User: The target is the tetrapyrrole biosynthesis uroporphyrinogen III synthase domain-containing protein from Erysiphaceae.

Target sequence: MSNEIPIIFLKSENTTDDRFQKQFSVIKNGLKFDPCFVPVIEHNFKEAELDLFRKILHKRRIGKEIGSKYGGLIFTSQRAVEAFASLVLEGIENGSGDYHDWPYLQDVPIYSVGPATTRALKAIPLDHALNVRGSESGNGEALASFILSDYSDWYRDWDFKCPLIFVGGERRSDSISKKLMNPNLGLNCIPVVELDVYTTSVIPTFRNNFIKRLNSKMASDIIWVAIFSPSVGEAMIHSLDLLDSRTGRAKPNPPHTNRRIFFAAIGPTTRDFLQKQFGFVVDVCAKKPTAESLEEGIMDYLMNEY

Starting minibinder: MTEDEAIELARRALRKHVPEYPPDLELSADVFPLPGSDDSLMFHFYDDDDRLVGQLYFEGGRARLSLLKGSEFVEDVE

This is the structural model for those sequences.
Amino acid sequence: MSNEIPIIFLKSENTTDDRFQKQFSVIKNGLKFDPCFVPVIEHNFKEAELDLFRKILHKRRIGKEIGSKYGGLIFTSQRAVEAFASLVLEGIENGSGDYHDWPYLQDVPIYSVGPATTRALKAIPLDHALNVRGSESGNGEALASFILSDYSDWYRDWDFKCPLIFVGGERRSDSISKKLMNPNLGLNCIPVVELDVYTTSVIPTFRNNFIKRLNSKMASDIIWVAIFSPSVGEAMIHSLDLLDSRTGRAKPNPPHTNRRIFFAAIGPTTRDFLQKQFGFVVDVCAKKPTAESLEEGIMDYLMNEY
Amino acid sequence: MTEDEAIELARRALRKHVPEYPPDLELSADVFPLPGSDDSLMFHFYDDDDRLVGQLYFEGGRARLSLLKGSEFVEDVE
Repeated sequence: MSNEIPIIFLKSENTTDDRFQKQFSVIKNGLKFDPCFVPVIEHNFKEAELDLFRKILHKRRIGKEIGSKYGGLIFTSQRAVEAFASLVLEGIENGSGDYHDWPYLQDVPIYSVGPATTRALKAIPLDHALNVRGSESGNGEALASFILSDYSDWYRDWDFKCPLIFVGGERRSDSISKKLMNPNLGLNCIPVVELDVYTTSVIPTFRNNFIKRLNSKMASDIIWVAIFSPSVGEAMIHSLDLLDSRTGRAKPNPPHTNRRIFFAAIGPTTRDFLQKQFGFVVDVCAKKPTAESLEEGIMDYLMNEY
Repeated sequence: MTEDEAIELARRALRKHVPEYPPDLELSADVFPLPGSDDSLMFHFYDDDDRLVGQLYFEGGRARLSLLKGSEFVEDVE
């Protein structure tokens, strides 16, 4: 208890095996962290877009048959896969007439950015496995490069590249669409139709939940707050009233010997956004976006700066 | 360029280069604005059976039109 250092992770805890929970529960150099989690971001499905996606699936608009307009799907987030899975499960439960073939995707590629998204797609209980491809890509640009080659091969006997449906959220990167529809590709351009099936927003009670958690830890001499994205950092700054109302820039930090709350960013994207947008300087930036690297950075700070 | 203009270009090219198609073939078009450019568009053309029969790439006042297998035509639209 007295040797524990609270660290508040501004994220949802993974339900079965959170790497940050495990990493920060281990005693190192006589120090033990007290890890806890405050969710920041919620995802809400968009019913109008889900209705459109439902109609596309039921009408067999994705495939190689007459009347199909689309040649495959792209997924870069687990939330988008959850939306898709919900529609597939709904179709199974409502007794779709040809449910052995439902959702009628046996002949098309399903592109996935990485292992987590791929696992979520493969977990959908279907009689015929989806043709999941691109899972080693790791990011949108690498996935787009893979698609340019793979999709051309998949449809090599076709005169034109059928559109791909990119299933995602409202605030997605445009890197895939830009690369696939690059004007320099000419006839090799692959049209991308974006379905925004979910919104991403700050949980309405986040500020209250975060302040309550901080107050519950104020018996400790110091508290760490871990920040996992630019938008999370922005929500944190506003929740703690860290901006000068006249300038919109961060108030000057007191000397670290007078502070109780210290901030760590998961990586340079978050660190640089906070500095550029708000002039807010985090105390630690992890060298790699891992629980191990985050802990290493915080421990190094405590040993050398504090 | 509008969808109607794109369809008319496609119809003229079909009549000229693919005489086996009906001269009154109804075409529909889907438009795909190209990211990072305000004036670049891609069109897909569909026949009565929703078969993809062509595409048009519009950039800088120029249309590059491909209809059915193996045909490509370039038109200045301005």

Advisor: Every structure and binding outcome here is computed, not measured.

User: If the binder gets F32V+K69N, does binding suffer?

Advisor: Yes, predicted binding suffers badly, so the starting design stays. The binder's F32, on strand 1, rests against target P163, P191 and V193, while its own K69 only grazes target D159. The variant has no reliable pose. Valine may be too small for that hydrophobic patch, but neither mutation is tested alone.

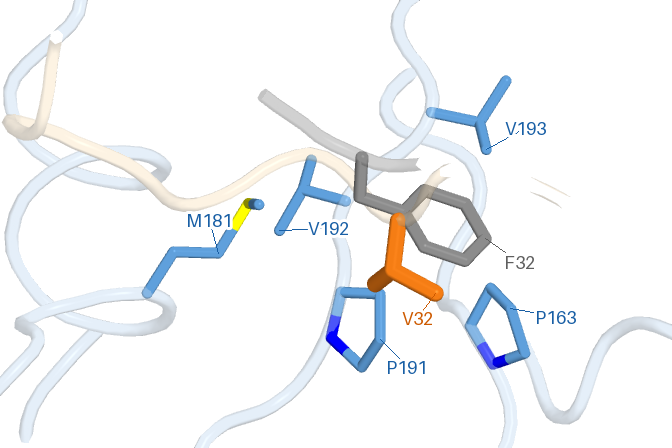
F32V overlaid on the earlier pose near target P163, P191 and V193, with the old side chain gray, the new orange and target residues blue. Here and below, any dashes link polar atoms that lie close in one sampled model; the text follows the consensus of the predictions, so the two can differ.

User: How does affinity compare with only L52S?

Advisor: Predicted affinity is higher, making this the running best. Like leucine, serine in this loop touches target F160, but it adds a hydrogen bond to the target's S68 backbone. The pose also shifts, bringing binder F32 against target M181, and binder L34 and S37 against target P183. Either effect could contribute.

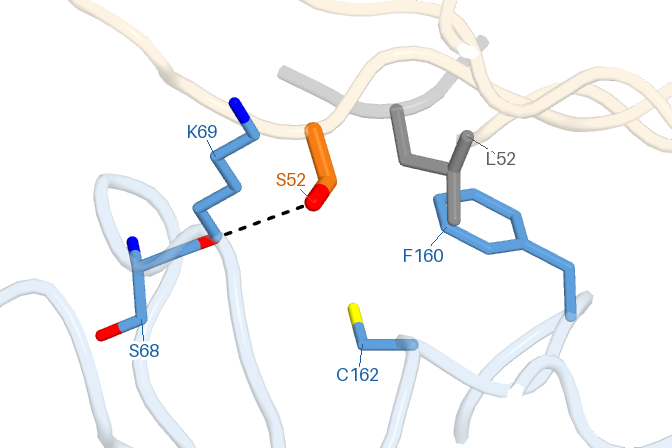
L52S beside target S68 and F160.

User: Is R51Y+G54Y likely to harm binding?

Advisor: Yes, it is predicted to be very harmful, and is dropped. Binder loop residue R51 lies against target G67, and binder G54, on strand 3, skims target F160. With the tyrosines, no convincing complex emerges. A ring replacing glycine might crowd the interface, though either mutation could be responsible.

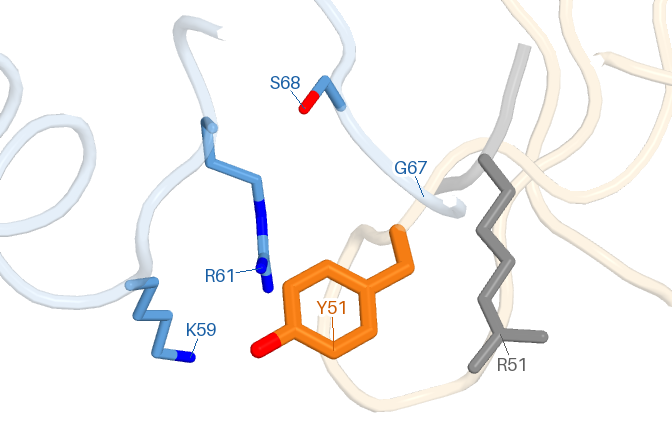
R51Y near target R61, G67 and S68.

User: Would switching to R64H improve the binder?

Advisor: No, it is a major predicted setback, so R64 stays. Both side chains contact target L187 from strand 4, leaving no clear local explanation. Among the changes elsewhere, binder D30 loses its salt bridge to target K69, and binder F32 leaves target P163.

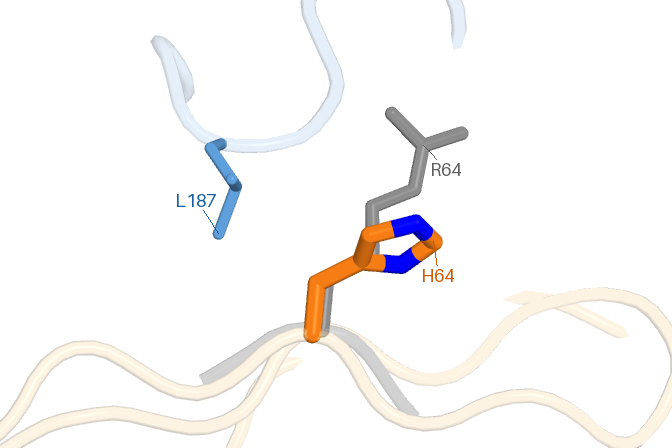
R64H beside target L187.

User: Up, down or flat: binding after D50E+S66T?

Advisor: Up, in the prediction, and both are carried forward. The binder's longer E50 keeps its loop's salt bridge to target R61 and adds one to target K69. On strand 4, threonine settles against target D159 and F160, which serine only brushes. Both plausibly help, but this round cannot divide the credit.

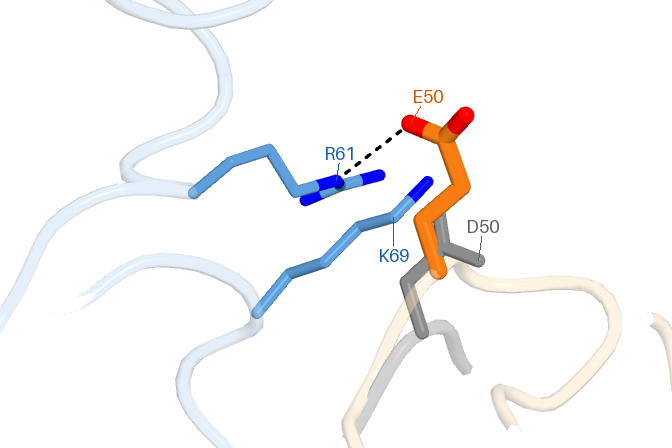
D50E with target R61 and K69.

User: Is the Q55R variant a poorer binder than the running best?

Advisor: No, it is predicted to bind better, and takes over. This strand 3 position still lies against target F160, but its hydrogen bond moves from the backbone of target K161 to that of L187. Arginine's longer reach may suit that backbone partner.

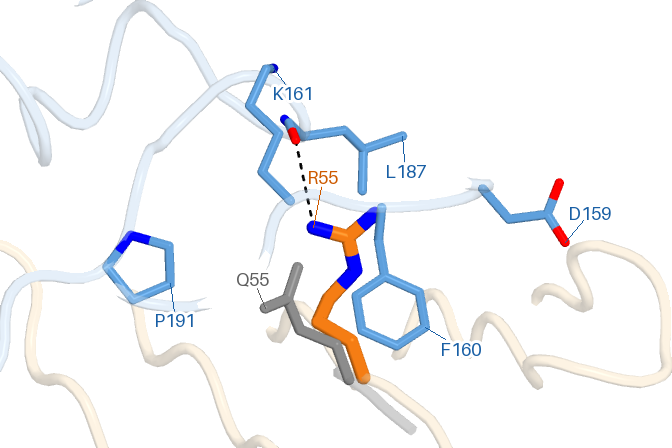
Q55R among target F160, K161 and L187.

User: Would binding suffer with S37A?

Advisor: No, it is expected to hold steady, and the running best keeps S37. Either residue in this binder loop meets target P183, suggesting that the hydroxyl adds little.

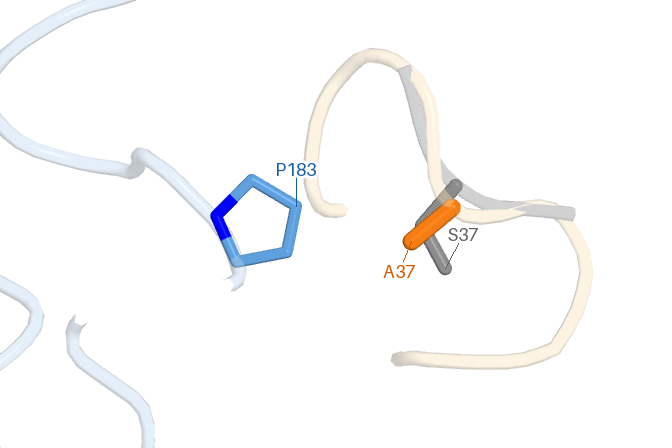
S37A next to target P183.

User: Imagine changing only L68I. How does affinity compare?

Advisor: Computed affinity is roughly unchanged, so L68 remains. Leucine in this binder loop nestles against target I66, W158 and F160. Isoleucine gives up W158 but retains the others, which apparently provides enough hydrophobic contact.

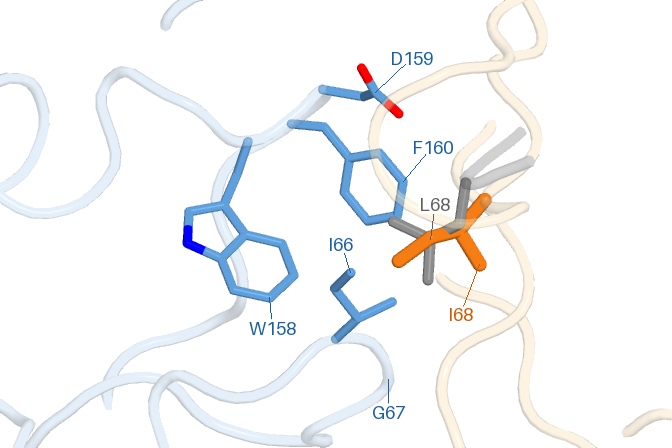
L68I near target I66, W158 and F160.

User: Is D30Q likely to be harmful?

Advisor: No, it is predicted to be neutral, and D30 stays. Aspartate on binder strand 1 forms a salt bridge with target K69, whereas glutamine only skirts target K69, Y70 and V193. That bridge seems dispensable, perhaps because binder E50 pairs with the same lysine.

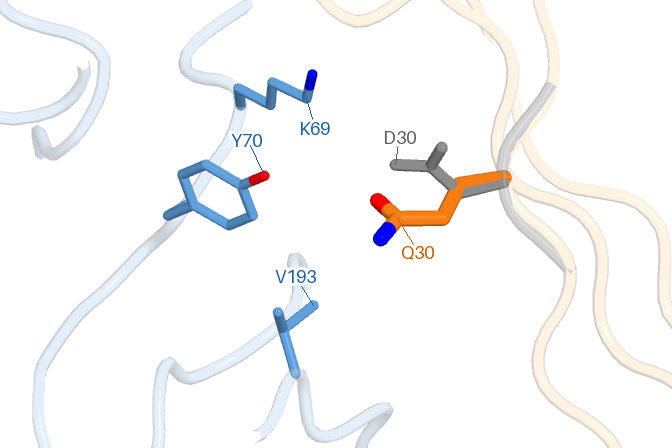
D30Q with target K69, Y70 and V193.

User: Would swapping in E50R be an improvement?

Advisor: No, the modelled setback is severe, and it is discarded. Binder E50 pairs with target R61 and K69, while the arginine variant finds no dependable placement. A positive charge facing these positive residues probably turns attraction into repulsion.

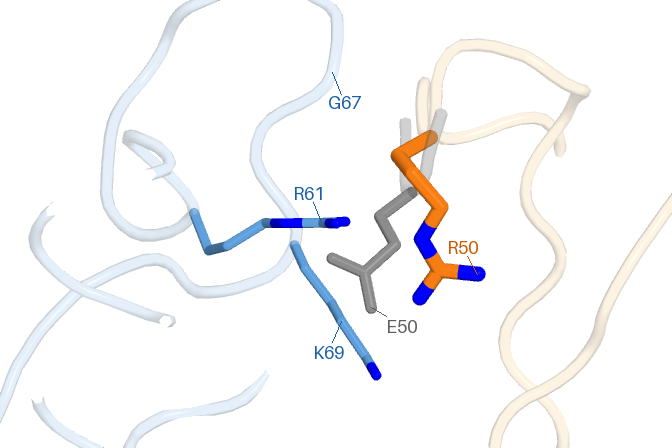
E50R near target R61, G67 and K69.

User: And after E50G: up, down or flat?

Advisor: Predicted binding goes sharply down, so E50 is retained. Glycine forfeits the salt bridges and scarcely reaches target S68 and K69, while contacts rearrange elsewhere. Removing the acid appears costly even without repulsion, though glycine may also loosen the loop.

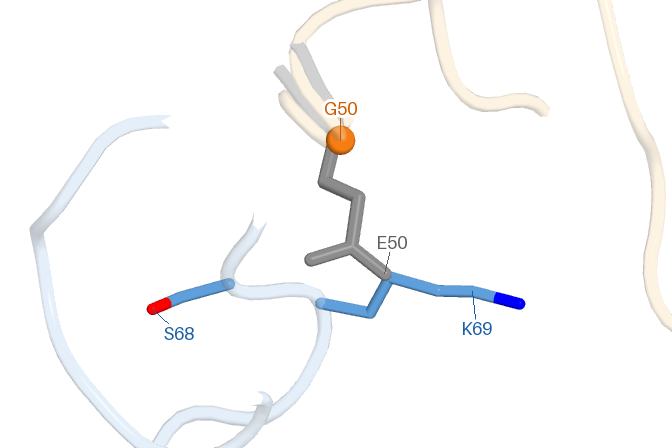
E50G near target S68 and K69, with the old binder overlaid on the new pose.

User: Does E72S make a poorer binder?

Advisor: No, an equivalent one by prediction, leaving the running best unchanged. The binder's loop glutamate hardly meets target L187, and serine has no consistent target contact, so there seems little to lose.

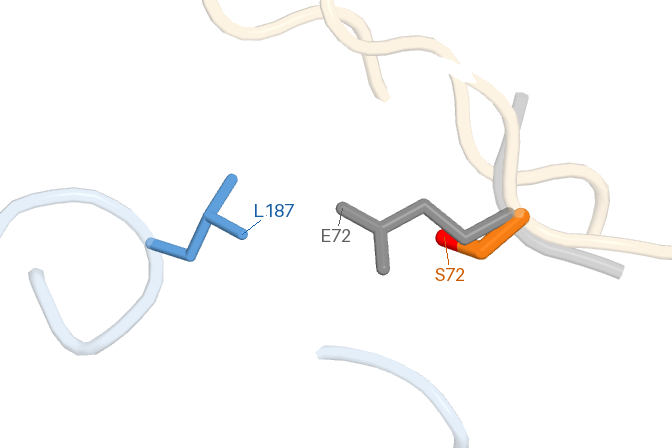
E72S near target L187.

User: If R51Y+E72P is made, does binding suffer?

Advisor: Yes, modelled binding suffers greatly, and neither is kept. Binder R51 now forms a salt bridge with target E65 and hydrogen bonds to the target backbone at I66 and G67, while binder E72 is peripheral. The variant yields no trustworthy pose. Tyrosine cannot supply arginine's charge, and both variants carrying R51Y fare poorly. Still, it is never tested alone, and proline could distort its own loop.

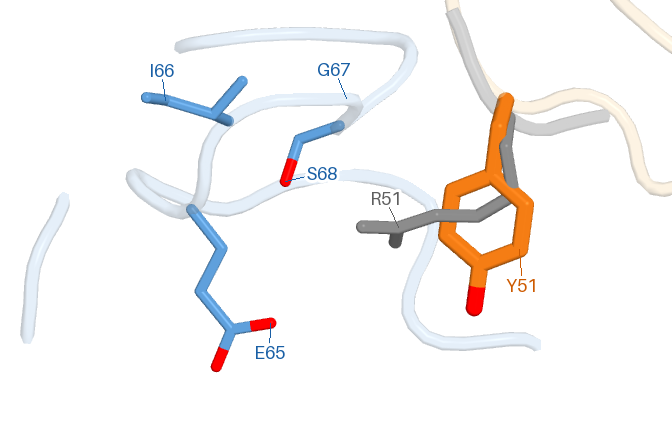
R51Y with target E65, I66 and G67.

User: How does a version differing only by L67F compare?

Advisor: Its predicted affinity is much lower, so L67 stays. Leucine on binder strand 4 has only glancing contact with target D159, as does phenylalanine with D159 and F160, which explains little. Elsewhere, contacts reshuffle, with binder L34 leaving target C189 and binder H44 leaving target P191, so the bulkier ring may act indirectly.

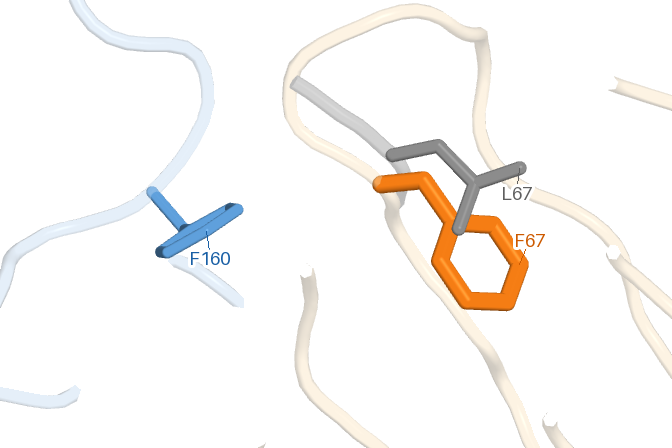
L67F beside target F160.

User: Which design is best overall?

Advisor: The one carrying D50E+L52S+Q55R+S66T, which is predicted to bind far better than the start.

Final sequence: MTEDEAIELARRALRKHVPEYPPDLELSADVFPLPGSDDSLMFHFYDDDERSVGRLYFEGGRARLTLLKGSEFVEDVE

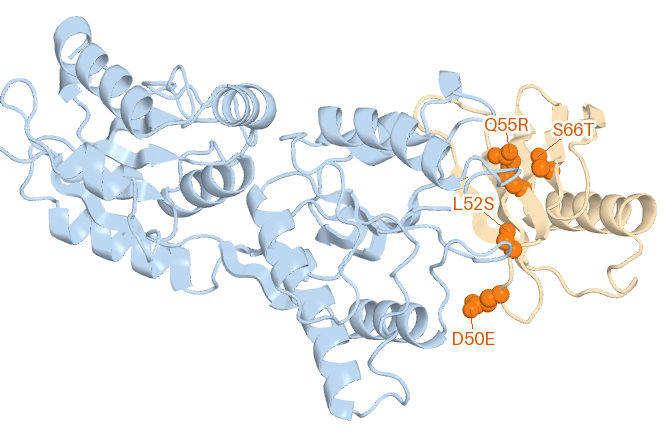
The final complex, with the target pale blue, the binder pale orange and side chains that differ from the start as orange spheres.

User: What does this target want from a binder?

Advisor: The predictions favor a polar loop with matched charges: glutamate at binder position 50 facing target R61 and K69, probably arginine at 51 for target E65 and the nearby backbone, and serine rather than leucine at 52. In the final complex, that serine's backbone bonds to the backbone of target G67.

Beside this loop, the favored design covers hydrophobic surface. Its aromatic F32 sits on target P163, M181, P191 and V193, while its H44, R55, T66 and L68 surround target F160. Binder position 55 prefers arginine to glutamine, and 68 accepts leucine or isoleucine. Positions 30, 37 and 72 tolerate the single mutations tried there.

The predictions argue against reversing or removing the charge at binder position 50, and against R64H and L67F. Shrinking F32 or putting tyrosine at 51 or 54 also looks risky, although that evidence comes only from paired mutations.